Side-chain swaps in an antibody against a DUF1488 protein

The starting design is an antibody Fv modelled against strands and loops of a DUF1488 domain-containing protein from the pseudomallei group. All structures are computer-generated, and all binding effects are predicted from them rather than measured.

Target: MSVMKISFPQDPPPEYCARDLVVAFPALVDGEYVQCAITAEALEDHFGAASLKEDDLLTAFDLHRGKIEHAARRMLDEIGGKPVLLHSGFFRFLYE

Starting design: VH: QITLKESGPTLVKPTQTLTLTCTVSGFSLTDYGVHWIRQPPGKALEWLGVIWSDGSTDYNAAFMSRLTITKDNSKNQVVLTMNNMDPVDTATYYCARDSAVTLGFAYWGQGTLVTVSS VL: DIQMTQSPSSLSASVGDRVTITCKASQDISGYLAWYQQKPGKAPKLLIYDASKRHTGVPDRFSGSGYGTDFTFTISSLQPEDIATYFCQQTYSVHGTFGQGTKLEIK

Folding the sequences together gives this model.
């Protein structure tokens, strides 16, 4: 297996998407963007978001960014650098 | 409300340096990067470059020898400087902000037409 | 650089017609494609992102599809206010290249 070079740029910053109920954030995989997202439910269930309001979701993301990016990296490695959605079920088993 | 507005000269002579300012509102330049894109009359949009929240830049290779993007975070201003203008550089110049949701440009300035002629 | 090729370059259609514009990428860009509408003298307006997702406030008659290299933009029932030039953009890389545009006119 080839080793992908994965990083998480600060720009554009994490952003709430009301349409999909996610916080979106980019990864760079071998220098190209790959969309990552974490569901509002996962942020509430596993990362202490006070509510499903945008500010609370972004606050939870920022406080736990390292853990969320680590989870995204693992998923990017597993699915070969394709777009990633981190939902509540993923974290339920990761932290058991 | 997020806004961007380009300002600067509308007429530049060949060989002169163009300086355009993008003034932003509704977001902080310490949080978001700002891109410059131009459109020659009747032609495709051309991405010129970006200045990121940390002040680092990326440029289109075709323009990087004569293009500089700088900013002043406290004034909410991003400045495009392009040296050695030529009539083929006649275009409408836009600044725009990207988005993690769309990865495209949801927010554009109104644009400013710059004509390069003697 | 990733090249984006749009077709047709211009198109005339009647109010109520179904309009289709295509965009082809020079390499696989997954679903990272945006569509813009630009009216004369105005900045581009984002209509579609991620190939198929409508941006906020965009009417249902605008849609997009595709994955990989071949992408399609559709207006299901053309309205008079849809007179504009339409551009695709690959959003796969920071240097997001644009298609050359399709000028749409009402006959």

Numbering is sequential along each chain. VH Trp52 and Ser53 meet target Asp11, and VH Tyr32 rests on target Pro13. CDR-H3 reaches target Pro12, Glu15, Cys17, Ala24 and Gln35. VL Tyr32, Tyr92 and Val94 line the target stretch from Glu32 to Gln35, while VL Lys53 forms a salt bridge with target Asp20. Each variant is built on and compared with the best design so far, called the reference.

1. Problem: Should VH Ser53Arg go into affinity maturation? Solution: No; it is predicted to undermine binding severely. This CDR-H2 serine hydrogen-bonds to target Asp11 through both backbone and side chain. Arginine could in principle pair with aspartate, but the variant has no reliable placement, suggesting that the long side chain does not fit.

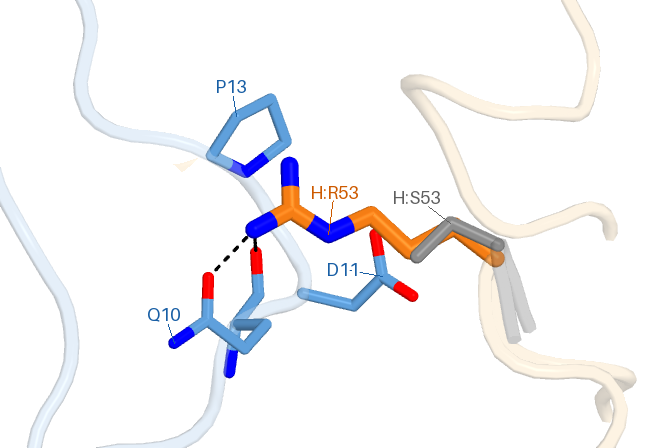
VH Ser53Arg near target Gln10, Asp11 and Pro13, with the old side chain gray, the new one orange and target residues blue. Dashes in these pictures mark polar contacts in a single prediction; the text counts only contacts that most of the models share.

2. Problem: What is the verdict on VH Ser99Lys? Solution: Highly detrimental to predicted binding. In CDR-H3, Ser99 hydrogen-bonds to target Glu15, whereas the lysine variant cannot be positioned with confidence. A complementary charge apparently cannot replace that short hydroxyl contact.

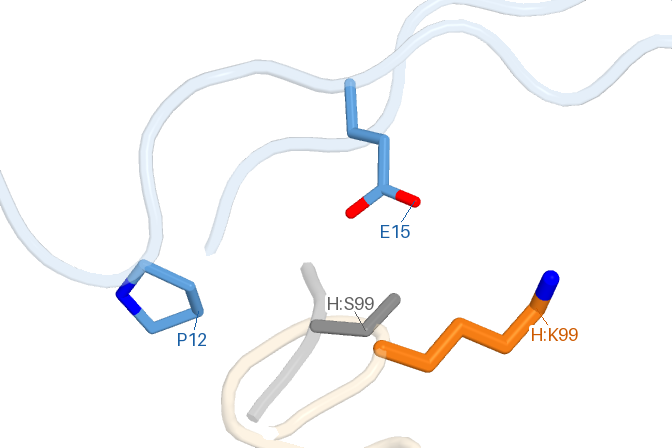
VH Ser99Lys, overlaid on the earlier design's pose, beside target Pro12 and Glu15.

3. Problem: How does VL Asp50Tyr compare with the reference at binding the target? Solution: It is predicted to be about equivalent. The CDR-L2 aspartate only grazes target Gln35, while tyrosine lies against target Pro83. The new ring contact brings no clear benefit, so aspartate stays.

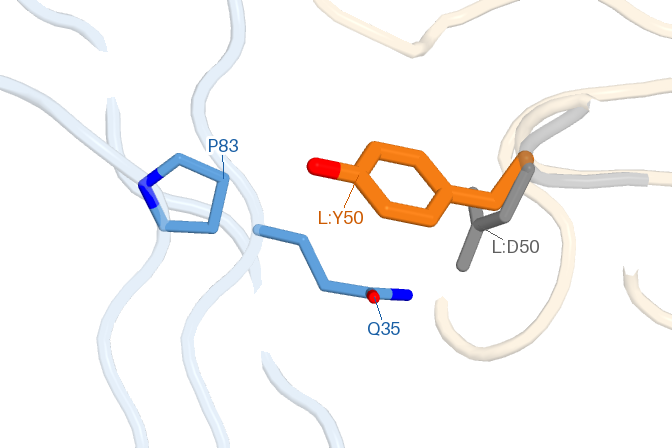
VL Asp50Tyr beside target Gln35 and Pro83.

4. Problem: What would you expect from VH Ser99Pro? Solution: Expect much weaker binding. Proline has no hydroxyl to offer target Glu15, and no dependable pose emerges. Losing that hydrogen bond is a plausible cause, and the ring may also constrain CDR-H3.

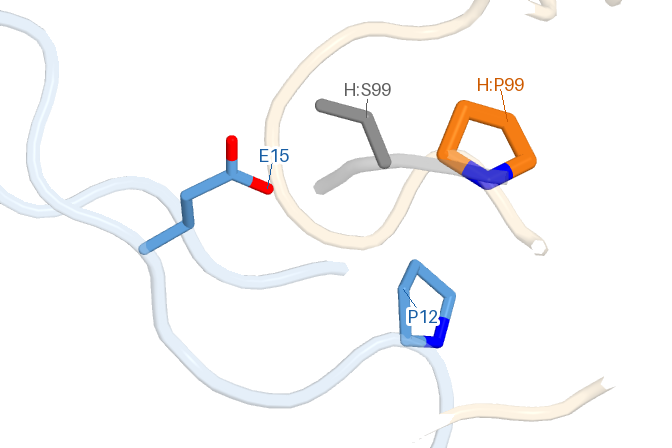
VH Ser99Pro, overlaid on the earlier design's pose, beside target Pro12 and Glu15.

5. Problem: How does VL Ile29Phe change binding? Solution: It boosts predicted binding and joins the reference. Neither side chain at this CDR-L1 position touches the target consistently, so contacts do not explain the gain. An indirect effect on loop shape is possible.

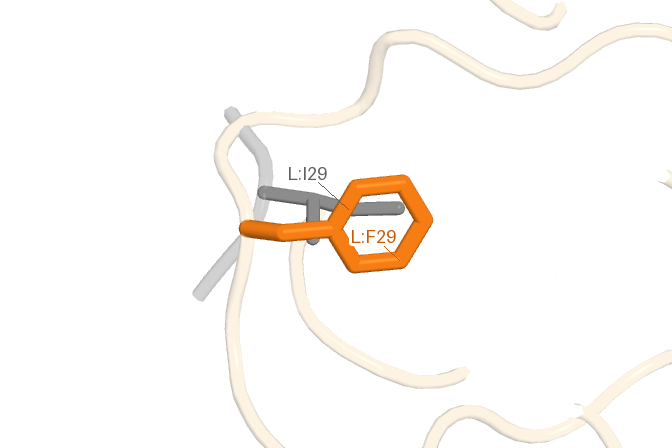
VL Ile29Phe, with no target residue close enough to be drawn.

6. Problem: What do VH Val101Ile and VL Ser93Gly together do to affinity? Solution: They lower predicted affinity sharply. VH Val101, in CDR-H3, sits against target Glu15 and Cys17, and its backbone bonds to target Gln35. VL Ser93, in CDR-L3, only brushes target Glu32 and Tyr33. The variant's placement is uncertain, and this result alone cannot assign blame to either swap.

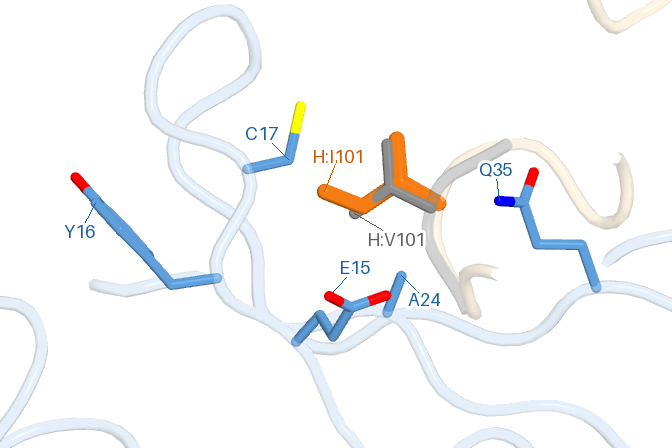
VH Val101Ile among target Glu15, Tyr16, Cys17, Ala24 and Gln35.

7. Problem: Should VH Tyr32Val go into affinity maturation? Solution: No; modelled binding is far poorer. The CDR-H1 tyrosine lies against target Pro13, and with valine no trustworthy arrangement appears. Aromatic rings pair well with proline, and valine probably lacks the necessary reach and flat surface.

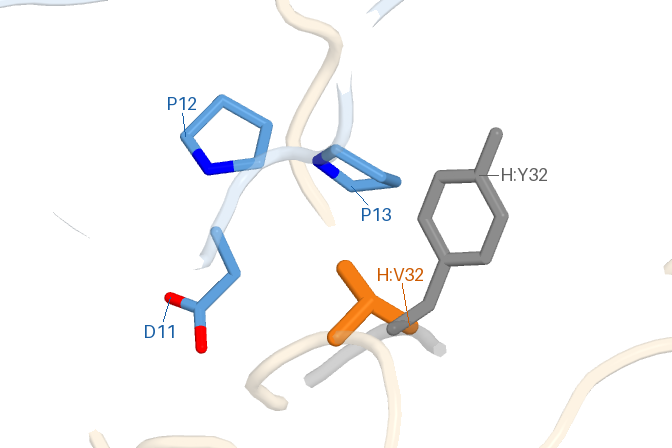
VH Tyr32Val beside target Asp11, Pro12 and Pro13.

8. Problem: What is the verdict on VL Ser93Gly alone? Solution: Strongly detrimental, by prediction. Glycine keeps a faint touch on target Tyr33 but loses the one on Glu32. Elsewhere, target Glu15 gains a hydrogen bond and packing from VH Tyr32 and a salt bridge from VH Arg97, so the contacts do not explain the drop. Glycine may loosen CDR-L3, and this swap could be enough to account for variant 6.

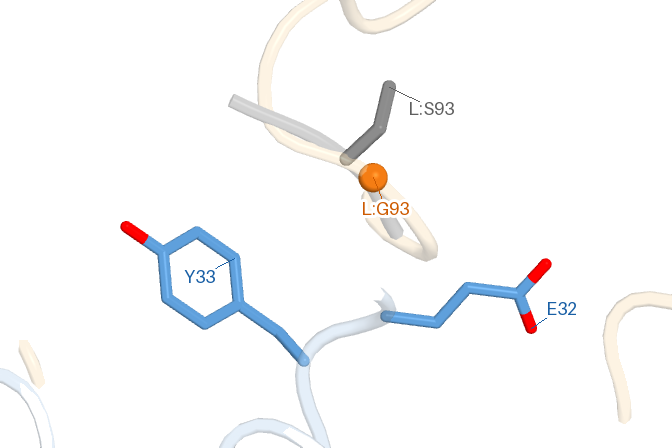
VL Ser93Gly beside target Glu32 and Tyr33.

9. Problem: How does VH Asp98Leu with VH Val101Ile compare with the reference? Solution: It is predicted to bind better, and both CDR-H3 swaps are carried forward. VH Asp98 rests on target Pro12, whereas leucine lightly touches target Tyr33. VH Ile101 keeps valine's contacts. VH Ser53 gains packing against target Asp11, while target Glu15 gains a hydrogen bond from VH Tyr32 and a salt bridge from VH Arg97. Removing a negative charge near an acidic surface may help, but this variant isolates neither swap.

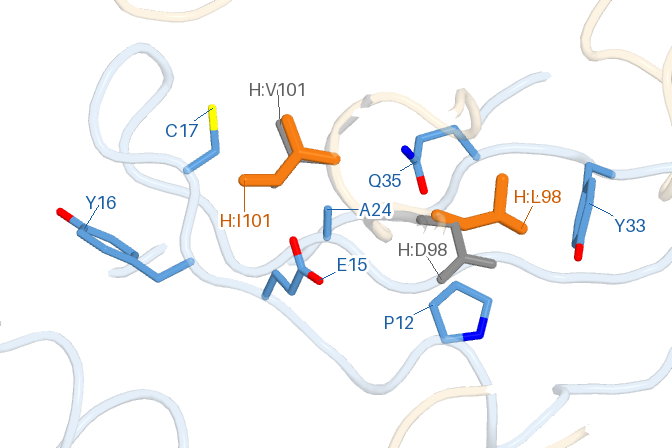
VH Asp98Leu and Val101Ile near target Pro12, Glu15, Cys17, Tyr33 and Gln35.

10. Problem: What would you expect from the reversal VH Ile101Val? Solution: Expect stronger binding; valine returns to the reference. Both residues meet target Glu15, Cys17 and Gln35, but VH Ala100 now also reaches target Pro26. The two new bonds to target Glu15 disappear, as does a contact between VH Tyr32 and target Pro12. The smaller valine may seat the loop better. VH Asp98Leu is now the only difference from variant 5, so it earns credit for the gain over that design.

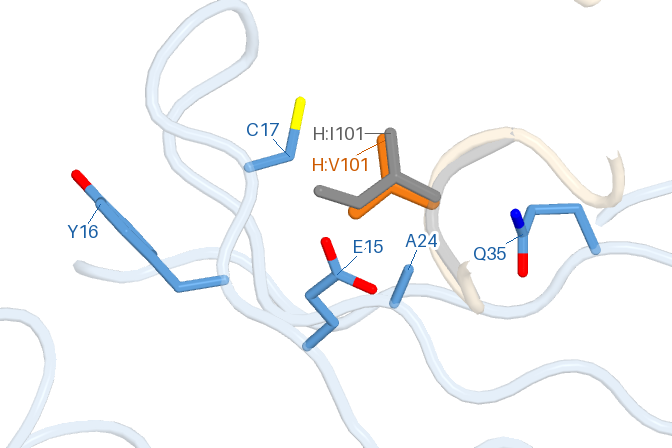
VH Ile101Val among target Glu15, Tyr16, Cys17, Ala24 and Gln35.

11. Problem: How does VH Leu103Gln change binding? Solution: It erodes predicted binding badly. In the reference, this CDR-H3 leucine nestles against target Pro26 and Tyr33, while the glutamine variant finds no convincing pose. A polar amide probably suits those rings less well than a hydrocarbon side chain.

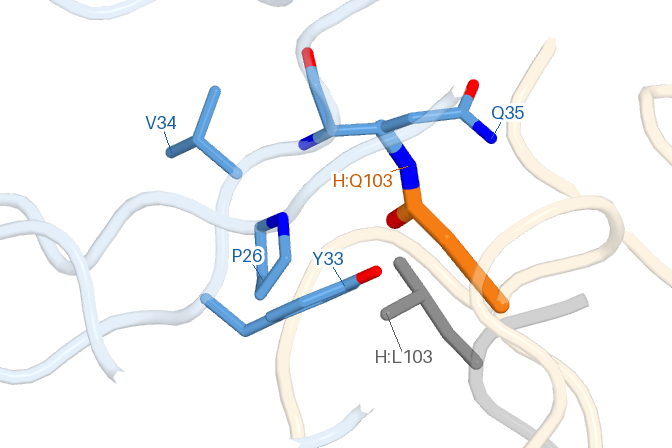
VH Leu103Gln near target Pro26, Tyr33, Val34 and Gln35.

12. Problem: What does VH Ser99His do to affinity? Solution: It greatly lowers computed affinity. The serine that bonds to target Glu15 is gone, and the complex is no longer modelled reliably. Histidine can donate a hydrogen bond, but its ring presumably cannot reproduce the hydroxyl's geometry.

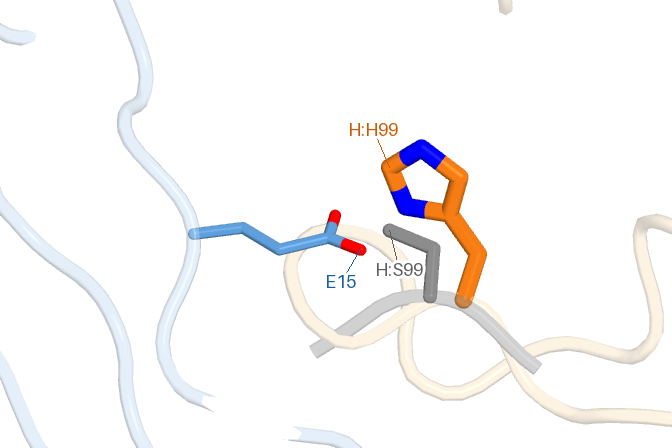
VH Ser99His beside target Glu15.

13. Problem: Should VH Ala100Phe go into affinity maturation? Solution: No; binding is predicted to suffer heavily. This CDR-H3 alanine fits against target Pro12 and Pro26, with backbone hydrogen bonds to target Glu15 and Gln35. Phenylalanine leaves the pose unresolved, probably because such a close approach has no room for a ring.

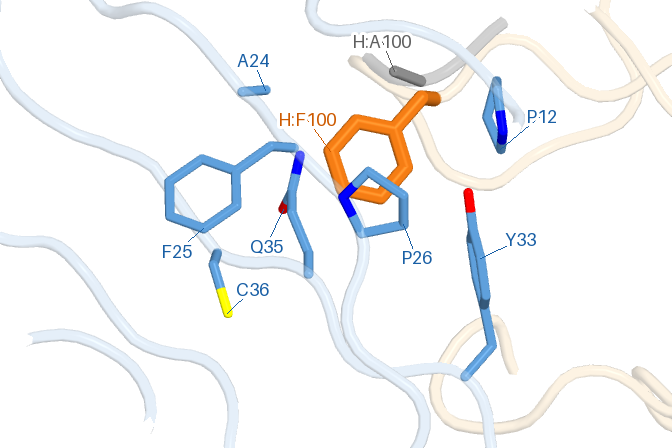
VH Ala100Phe among target Pro12, Ala24, Pro26, Tyr33 and Gln35.

14. Problem: What is the verdict on VH Ser99Ala? Solution: Very detrimental to modelled binding. Alanine skims target Pro12 and Glu15 without serine's hydrogen bond. VH Ala100 and Leu103 lose target Pro26, and VL Val94 loses target Tyr33. New contacts, including a backbone bond from VH Val101 to target Glu15, do not compensate. Bulk cannot be the cause here, so the missing hydroxyl is the likeliest explanation shared by all four replacements.

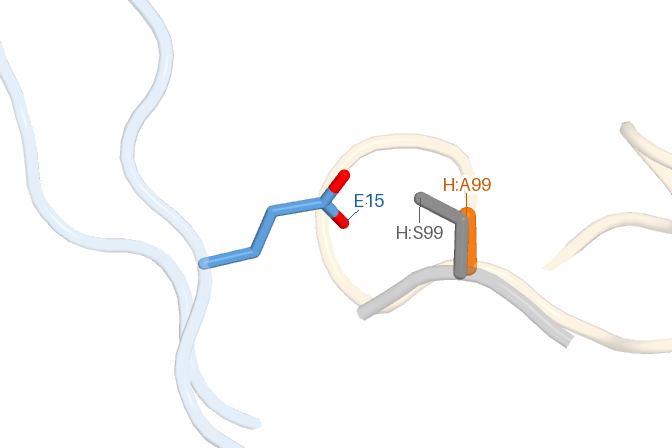
VH Ser99Ala beside target Glu15.

15. Problem: How does VL Tyr92Ser compare with the reference? Solution: It is predicted to bind better and becomes the reference. This CDR-L3 position gives up its packing against target Glu32 but keeps its backbone-to-backbone bond with target Tyr33. VL Ser30 gains hydrogen bonds to target Glu32 and the backbone of target Tyr33, and a like-charge encounter between VL Lys53 and target Arg19 disappears. Removing the ring may let CDR-L1 move closer.

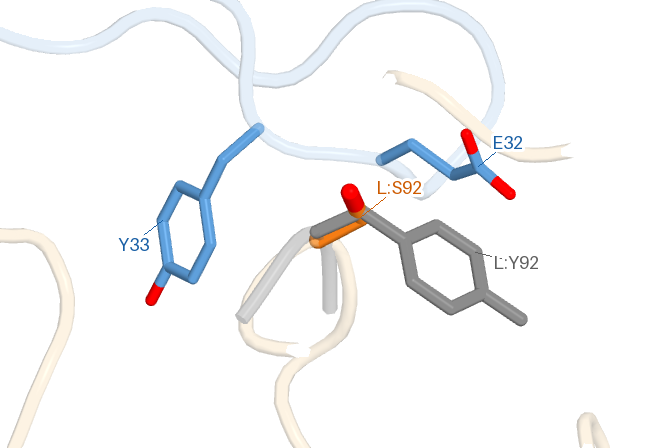
VL Tyr92Ser beside target Glu32 and Tyr33.

Variant 15 is the best overall, carrying VH Asp98Leu, VL Ile29Phe and VL Tyr92Ser. Its interface is modelled with confidence, and it is predicted to bind far better than the starting design.

Final design: VH: QITLKESGPTLVKPTQTLTLTCTVSGFSLTDYGVHWIRQPPGKALEWLGVIWSDGSTDYNAAFMSRLTITKDNSKNQVVLTMNNMDPVDTATYYCARLSAVTLGFAYWGQGTLVTVSS VL: DIQMTQSPSSLSASVGDRVTITCKASQDFSGYLAWYQQKPGKAPKLLIYDASKRHTGVPDRFSGSGYGTDFTFTISSLQPEDIATYFCQQTSSVHGTFGQGTKLEIK

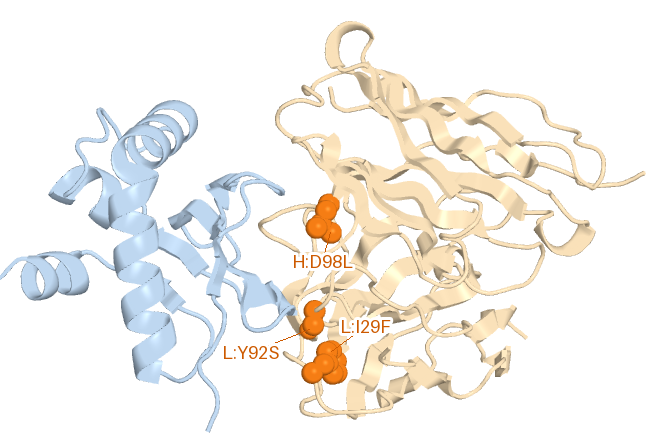
The final complex, with the target pale blue, the binder pale orange and side chains that differ from the start as orange spheres.

The predictions favor a compact, mostly nonpolar CDR-H3. VH Leu98, Ala100 and Leu103 cover the rings of target Pro12, Pro26 and Tyr33, while VH Ser99 supplies a hydroxyl to target Glu15. At VH position 101, valine is preferred to isoleucine. Nearby, the models favor aromatic VH Tyr32 against target Pro13 and small, polar VH Ser53 alongside VH Trp52 at target Asp11.

In VL, they favor serine at position 92, with Ser30 and Tyr32 hydrogen-bonding along target Glu32 to Gln35, and phenylalanine at position 29 despite its lack of steady contact. They argue against replacing VH Ser99, adding bulk at VH positions 53 or 100, shrinking VH Tyr32, making VH Leu103 polar, or putting glycine at VL position 93. Where target Asp11 and Glu15 already meet a serine, the predictions prefer that small hydroxyl to a long, positively charged side chain.